Reshaping an antibody Fv against a lipoyl-binding domain

A lysine on a strand of the target, a lipoyl-binding domain-containing protein, stood out in the binding site because both chains of the starting antibody Fv reached it. All structures and changes in binding described here were computed, not measured.

Target sequence: MITVNNQTYNVTVALADGSQVPTAGGITVAPAAAAAPEKEGTDVDAPTPGNIIKILVDVGENVVVNQPLVVMEAMKMESEVNAPCAGKILAIHVGAGDAVQASESLLTIG

Starting Fv: VH: QVQLQQSGAELVKPGASVKLSCKASGYTFTTYNMYWVKQRPGQGLEWIGEILPNKGKANFNEKFKSKATLTVDKSSSTAYMQLSSLTSEDSAVYYCTRGPTHRYWGQGTLVTVSA VL: DIQMTQSPASLSVSVGETVTITCRASENVLIYLAWYQQKQGKSPQLLVYAASNLADGVPSRFSGSGSGTQYSLKINSLQSEDFGSYYCQHYLRDPLTFGGGTKLEIK

In silico complex, binder last:
């Protein structure tokens, strides 16, 4: 389960079955304490498996929509992964030289 | 605090080699490329090359490819640049700086090549 | 290689004036252009990154603008501490290159 925009801990929790059955007189929230970190912003995910060639931004920088953020190589072709939204770079999860899988989060914009 | 601490000034003879160091602290050394920049007295800035500390891979300005060798020691968070076959044209201040946005620079190392 | 042409090479101006320094790239650098200030005997200091973003701690009298191949650094209401050398630099791809610099002298 993802904590959405600071307000999403619904509930409990698990996308799969979710599953906490409320009891009479109370709601029990499992300590999903290992709970997903509180997460603000939008992940920028790898569109394909590949290798990170260059990271063009640092944590704390402001970016605009479509700004190139990362250069990847996949299938011997370099391509840019662009910002899907404007915002501030909150975290960078990869480094140059890393191999990544499709849908792996490369960085987070807030 | 991010800090880049460079080694001290060098006075060397033509034809020799010198190895400069740049010790990084205050951040995860392997997640940012280290860049090296040359500045001759009274002149502008030239990019020498960069090294990715995690892989040890270096990319160079073609002008410096036969002059400079870049290495890292991940256990000490230290980047190194060796300059070989020194001539008077290599007399300069050499900076290390963290990329891709160069917010942090070392204090520079003066290399003087003198007969 | 992407070449950076910076102008003017030097300026002598009075406190309180407004200064504009320009930088032309030989190719589109996609806003990946930075400006640095360097005082004599010191390391360069980042002023602007990504063409228009002010680095932390830089006074608001500094501003960057531009896109594509044309970029500018503007200093409004010049202060005596602004003297020194200024450099532009692209960081889109290797090799990174710097402009030739602008020496700013205060009258």
């Amino acid at each position: 389960m993802i904590t959405v925009n600071n307000q999403t801990y619904n509930v409990t929790v698990a996308l799969a079955d979710g599953s906490q059955v409320p009891t009479a007189g109370g709601i029990t929230v499992a300590p999903a304490a290992a709970a997903a970190p509180e997460k603000e912003g939008t992940d920028v995910d790898a569109p394909t498996p590949g290798n990170i060639i260059k990271i063009l931004v640092d944590v704390g920088e402001n970016v605009v929509v479509n700004q190139p953020l990362v250069v990847m190589e996949a299938m011997k072709m370099e391509s840019e992964v662009n910002a899907p939204c404007a915002g501030k770079i909150l975290a960078i999860h990869v480094g140059a030289g890393d191999a990544v899988q499709a849908s792996e989060s490369l960085l987070t914009i807030g | 605090q991010v800090q880049l601490q460079q080694s001290g000034a060098e006075l060397v003879k033509p034809g020799a080699s010198v190895k400069l160091s740049c010790k990084a602290s205050g951040y995860t050394f392997t997640t940012y490329n280290m860049y090296w920049v040359k500045q001759r007295p009274g002149q502008g800035l030239e990019w020498i090359g960069e090294i990715l500390p995690n892989k040890g891979k270096a990319n160079f300005n073609e002008k410096f490819k036969s002059k400079a060798t870049l290495t890292v020691d991940k256990s000490s968070s230290t980047a190194y640049m060796q300059l070989s076959s020194l001539t008077s044209e290599d007399s300069a201040v050499y900076y290390c700086t963290r990329g891709p946005t160069h917010r942090y620079w070392g204090q520079g190392t003066l290399v003087t090549v003198s007969a | 290689d992407i070449q950076m042409t910076q102008s003017p090479a030097s300026l002598s101006v009075s406190v309180g004036e407004t200064v504009t320094i320009t930088c032309r790239a030989s190719e589109n650098v996609l806003i990946y252009l930075a400006w640095y200030q360097q005082k004599q005997g010191k390391s360069p200091q980042l002023l602007v990154y990504a063409a228009s973003n002010l680095a932390d701690g830089v006074p608001s009298r500094f501003s960057g603008s531009g896109s594509g191949t044309q970029y500018s650094l503007k200093i409004n209401s010049l202060q005596s501490e602004d003297f020194g050398s200024y450099y532009c630099q692209h960081y889109l791809r290797d090799p990174l290159t710097f402009g030739g610099g602008t020496k700013l002298e205060i009258k």

Binder residues are marked HC (heavy chain) or LC (light chain) and numbered sequentially along each chain. That lysine, target Lys54, formed a hydrogen bond with HC Tyr35 and a salt bridge with LC Asp94. Each variant was built on and compared with the baseline, the best design so far.

The swap HC Pro100Gly removed a CDR-H3 ring that lay against target Ile55, Leu56, Val57 and Asp58. It was predicted to be detrimental to binding. No reliable pose emerged, but lost packing and a looser loop may have been costly in this setting.

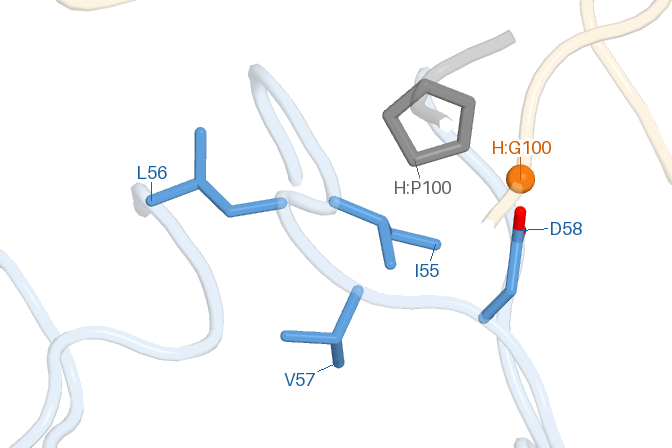
HC Pro100Gly overlaid on the baseline pose, with the old residue gray, the new one orange and target Ile55 to Asp58 blue. Here and below, any dashes link polar atoms that lie close in one sampled model; the description keeps to bonds found in a majority of the models.

LC Leu30Phe and LC Tyr32Asn came together. The leucine grazed target Pro68 and Glu80, while the tyrosine covered target Leu56 and Pro68 and hydrogen-bonded to Gln67 and the Pro68 backbone. Against the baseline, this variant was a weaker predicted binder. It could not be placed with confidence, leaving the cause unclear.

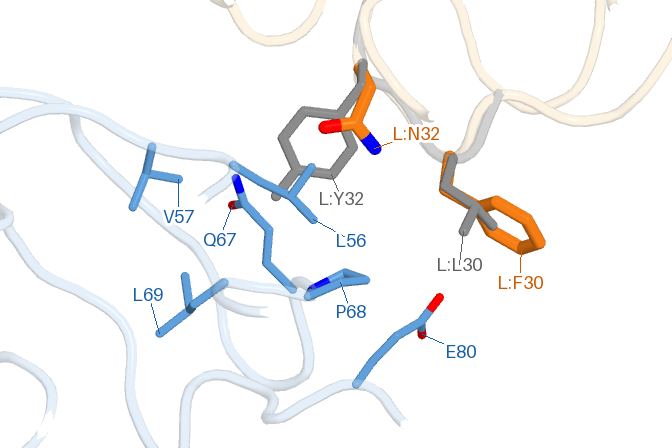
LC Leu30Phe and Tyr32Asn overlaid on the baseline pose, near target Leu56, Gln67, Pro68 and Glu80.

HC Gly99Asp added a charge where glycine had only brushed target Asp58. So edited, the Fv was expected to bind about as strongly, and the baseline stood. The aspartate paired with target Lys54, and a shifted pose added hydrogen bonds elsewhere. The cost of stripping water from a charge may have offset these gains.

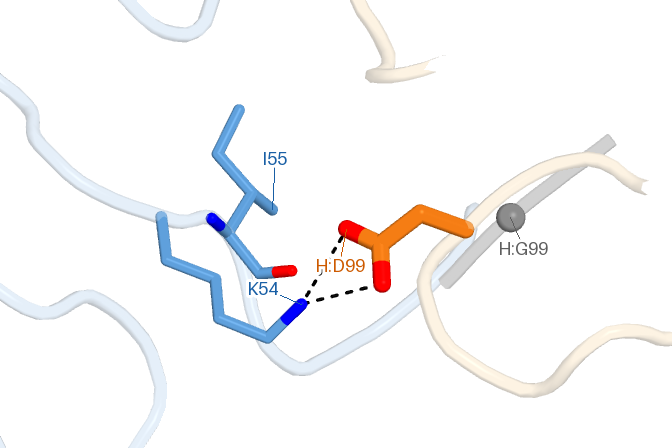
HC Gly99Asp with target Lys54 and Ile55.

HC Tyr32Gln and LC Tyr49Arg replaced tyrosines that respectively skimmed target Asp58 and Val59 and leaned on target Glu61. The pair was predicted to be roughly neutral and was dropped. Glutamine packed against Asp58 and Val59, and arginine formed a salt bridge with Glu61. However, the pose moved, HC Arg103 lost its own Glu61 bridge and LC Tyr32 lost its bond to target Gln67, suggesting an even trade.

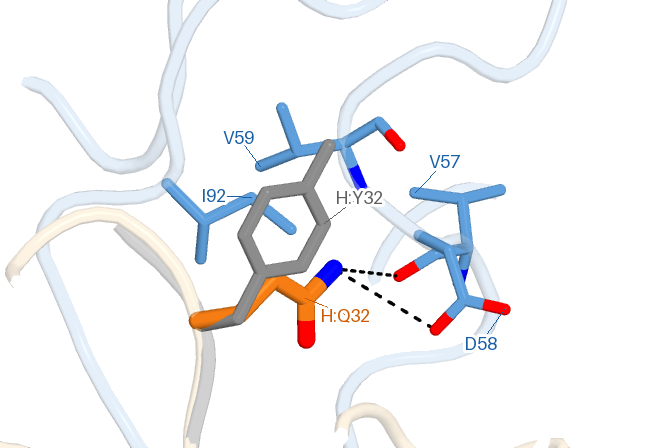
HC Tyr32Gln near target Val57, Asp58, Val59 and Ile92, with the baseline overlaid on the new pose.

HC Pro100Gly returned, again removing the ring against target Ile55 to Asp58, now with LC Leu96Gln at a CDR-L3 position lacking steady target contact. This variant was a far stronger predicted binder and became the baseline. Both new residues touched the target only lightly, the glutamine at Lys54, which lost its bond to HC Tyr35. CDR-H1 gained contacts, however: HC Thr31 bonded backbone to backbone with target Ala96, and HC Tyr32 met target Ile55 and the Val57 backbone. Since glycine alone had fared worse, the glutamine may have let the more flexible loop settle favorably.

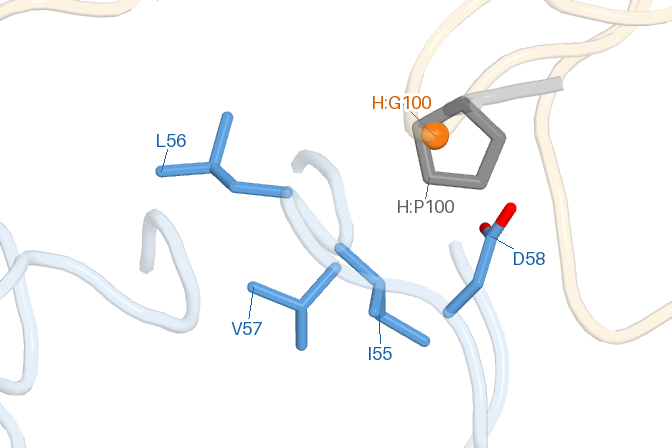
HC Pro100Gly with target Ile55, Leu56, Val57 and Asp58.

HC Leu52Met changed a CDR-H2 residue resting on target Ala96. With this swap, the Fv was expected to bind more strongly, and it became the baseline. Methionine reached target Ile53 and Gly97 as well as Ala96. Its longer, unbranched chain probably followed this surface better, outweighing a lost hydrogen bond between HC Asn54 and target Asp98.

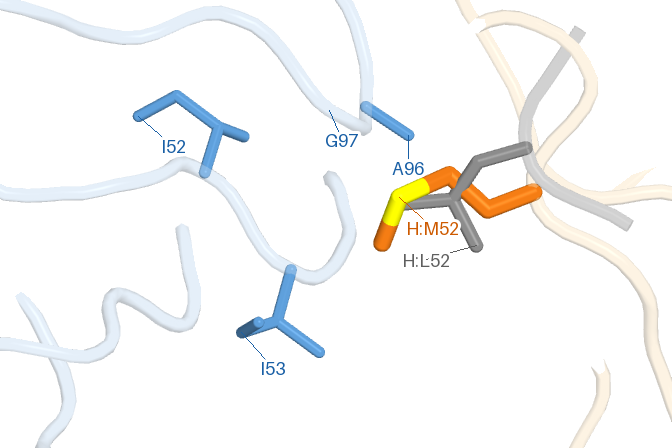
HC Leu52Met with target Ile52, Ile53, Ala96 and Gly97.

HC Arg103His replaced a CDR-H3 arginine that formed a salt bridge with target Asp58. The swap was predicted to be highly detrimental. There was no dependable pose to inspect, but histidine, shorter and mostly uncharged, was probably a poor partner for this acidic patch.

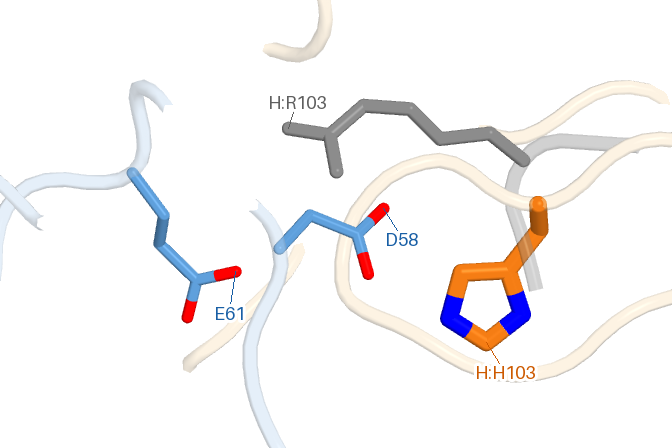
HC Arg103His overlaid on the baseline pose, near target Asp58 and Glu61.

HC Asn54Lys was combined with LC Tyr32Val. The asparagine grazed target Ala96, Gly97 and Asp98, and the tyrosine held target Leu56, Gln67 and Pro68 through packing and hydrogen bonds. The variant was a stronger predicted binder, and both swaps entered the baseline. The new lysine lay along Gly97 and paired with Asp98, while valine kept only Pro68. The added salt bridge may have helped, though neither swap was tested alone.

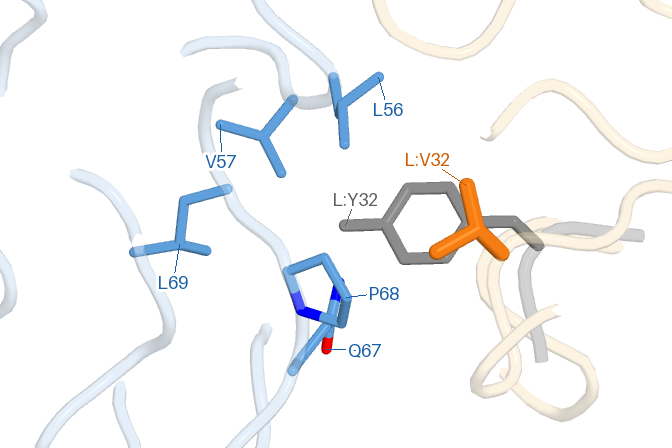
LC Tyr32Val with target Leu56, Gln67 and Pro68.

LC Val32Phe put a ring where valine touched target Pro68. The edited Fv was expected to bind less strongly. Phenylalanine also reached target Leu56 and Gln67, and HC Glu50 paired with target Lys54, but LC Arg93 lost its salt bridge to target Glu80. The bulkier side chain may have disturbed neighboring contacts worth more than its extra packing.

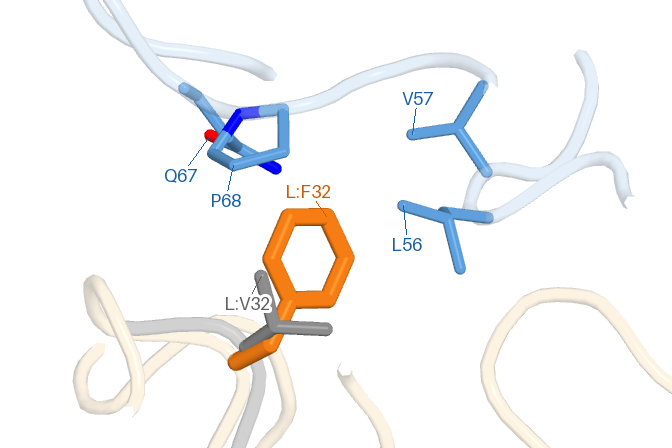
LC Val32Phe with target Leu56, Val57, Gln67 and Pro68.

HC Gly100Pro and LC Arg93Glu changed a glycine that by now bonded backbone to backbone with target Ile55, and the arginine paired with target Glu80. Together they were predicted to be severely detrimental. Both interactions vanished, and although proline packed against target Ile55 to Val57, HC Tyr32 lost its hold there. Proline has no backbone hydrogen to donate and glutamate would tend to repel Glu80, so either could have contributed.

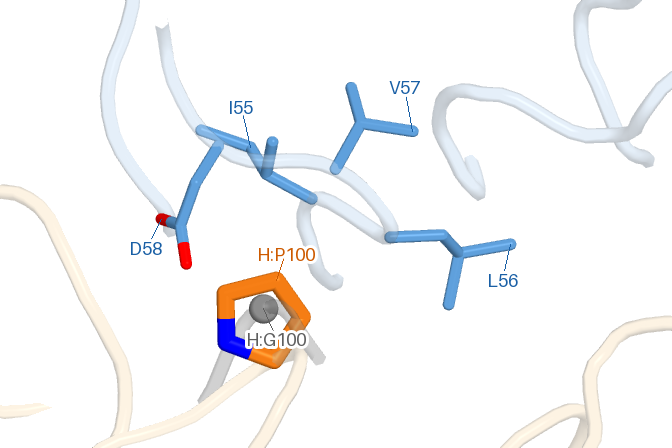
HC Gly100Pro with target Ile55 to Asp58.

HC Tyr32Ser came with HC Gly99Ala. The tyrosine lay on target Ile55 and hydrogen-bonded to Asp58 and the Val57 backbone, while the glycine brushed Ile55 and Asp58. Against the baseline, this variant was a weaker predicted binder. Serine made no lasting contact, alanine only grazed Asp58, and HC Gly100 lost its backbone bond. Serine was probably too short, and the added methyl may have nudged CDR-H3.

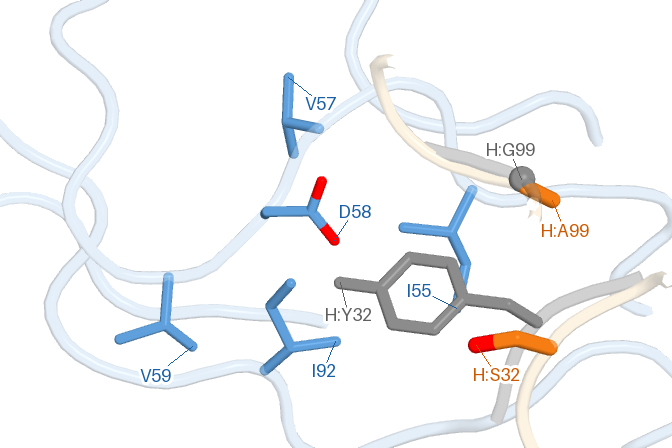
HC Tyr32Ser and Gly99Ala with target Ile55, Val57 and Asp58.

LC Tyr49Phe and LC Leu92Pro replaced a framework tyrosine leaning on target Glu61 and a leucine lying against target Pro68 and Glu80. So edited, the Fv was expected to bind about as strongly, and neither swap was kept. Phenylalanine made only faint contact, while proline met target Leu56 and Val71 and bonded through its backbone to target Lys54. Other contacts came and went, with the LC Arg93 salt bridge among the losses, and the changes apparently canceled out.

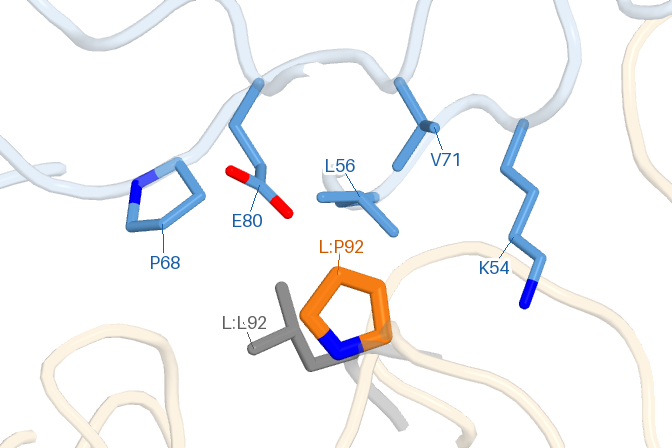
LC Leu92Pro with target Lys54, Leu56, Pro68, Val71 and Glu80.

HC Gly100Ser and LC Arg93Lys altered the partners of the target's Ile55 backbone and Glu80, respectively. These swaps were predicted to be detrimental. Serine sat against target Leu56 and Val57 without the backbone bond, and lysine merely skimmed target Lys54. Small size and conserved charge apparently could not preserve the two interactions, though their separate costs remained unknown.

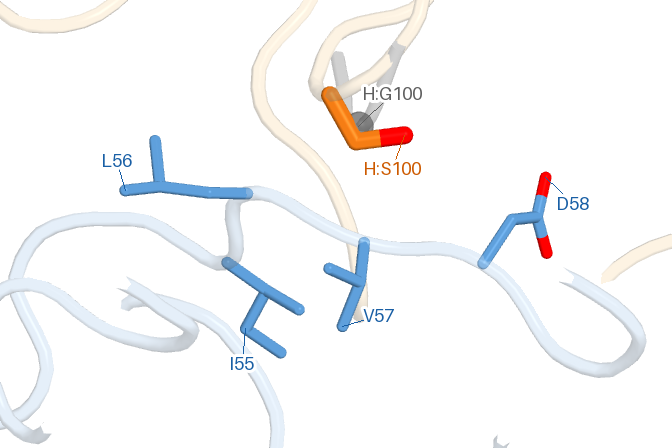
HC Gly100Ser with target Ile55 to Asp58.

HC Gly100Leu placed a branched side chain at the position bonded to the target's Ile55 backbone. This variant was a far weaker predicted binder than the baseline. Leucine met target Leu56 and Val57 and bonded through its backbone to Asp58, but the pose shifted. The Ile55 bond disappeared, HC Thr31 let go of target Ala96, and HC Tyr32 slid toward target Asp58 and Val59. The earlier pose probably had no room for leucine.

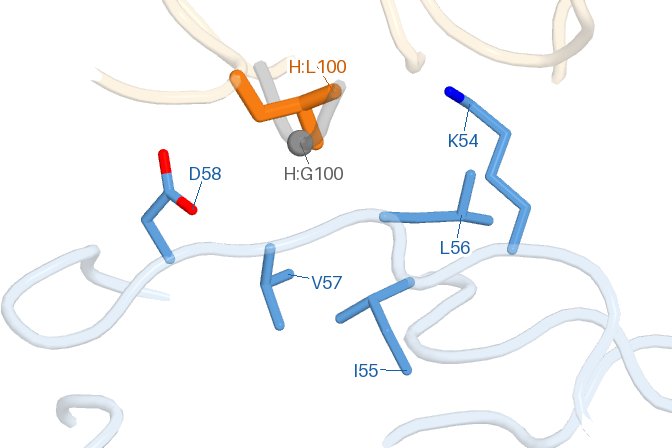
HC Gly100Leu with target Lys54 to Asp58.

HC Tyr32Met and HC Asn33Phe changed neighbors in CDR-H1. The tyrosine engaged target Ile55, Val57 and Asp58, and the asparagine bonded to the target's Ile53 backbone. With both swaps, the Fv was expected to bind less strongly. Methionine kept only Ile55, phenylalanine covered target Lys54 and Ala96, and HC Met52 lost touch with Ile53. Giving up the hydrogen bonds may have cost more than was recovered by new links from HC Tyr35 and HC Glu50 to target Lys54.

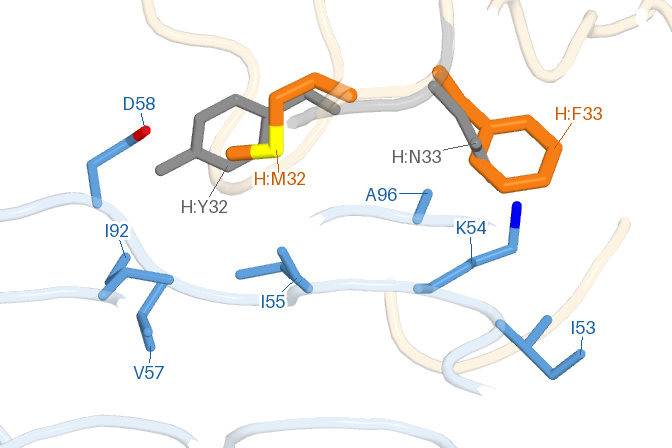
HC Tyr32Met and Asn33Phe with target Ile53, Lys54, Ile55, Val57, Asp58 and Ala96.

HC Thr31Arg and HC Lys55Leu replaced a threonine bonded backbone to backbone with target Ala96 and a lysine resting on target Gly97. The pair was predicted to be roughly neutral and was not kept. Both contacts survived, and arginine added packing against target Ile55, Ile92 and Gly95, plus bonds to the backbone of target Ile92 and Val94. The contacts did not explain why this brought no gain.

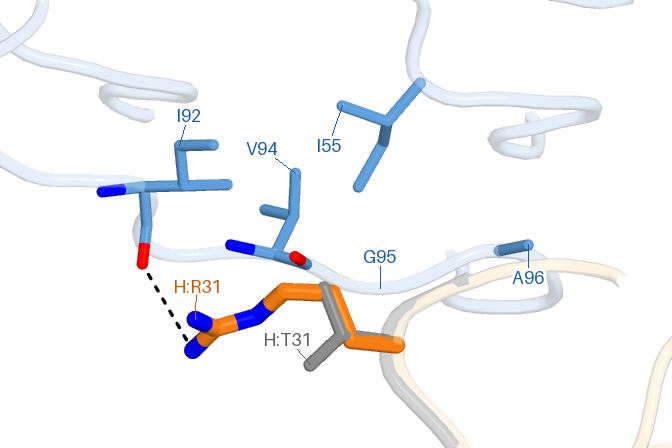
HC Thr31Arg with target Ile55, Ile92, Val94, Gly95 and Ala96.

The best design carried HC Leu52Met, HC Asn54Lys, HC Pro100Gly, LC Tyr32Val and LC Leu96Gln. It was predicted to bind far more strongly than the starting Fv, through a confidently modeled interface.

Final Fv: VH: QVQLQQSGAELVKPGASVKLSCKASGYTFTTYNMYWVKQRPGQGLEWIGEIMPKKGKANFNEKFKSKATLTVDKSSSTAYMQLSSLTSEDSAVYYCTRGGTHRYWGQGTLVTVSA VL: DIQMTQSPASLSVSVGETVTITCRASENVLIVLAWYQQKQGKSPQLLVYAASNLADGVPSRFSGSGSGTQYSLKINSLQSEDFGSYYCQHYLRDPQTFGGGTKLEIK

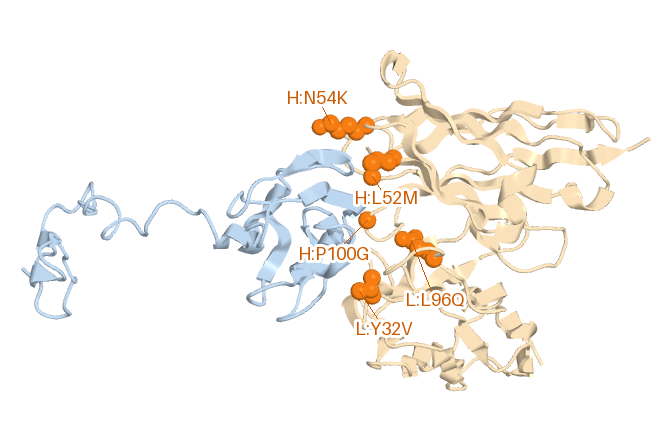
The final complex, with the target pale blue, the Fv pale orange and the changed side chains as orange spheres.

The predictions favored a binder that lay close along the target's backbone from Ile53 to Val57. That meant glycine at HC 100, which helped only together with LC Gln96, and hydrogen-bonding side chains in HC Tyr32 and HC Asn33. Flexible, nonpolar HC Met52 suited target Ile53, Ala96 and Gly97, while compact LC Val32 suited target Pro68 better than phenylalanine did. Opposite charges surrounded this core: HC Lys54 faced target Asp98, LC Arg93 faced target Glu80, LC Asp94 faced target Lys54, and HC Arg98 faced target Asp58 in the final model. The predictions argued against histidine in place of HC Arg103, any side chain at HC 100 once its backbone bond had formed, and extra packing that displaced established hydrogen bonds or salt bridges.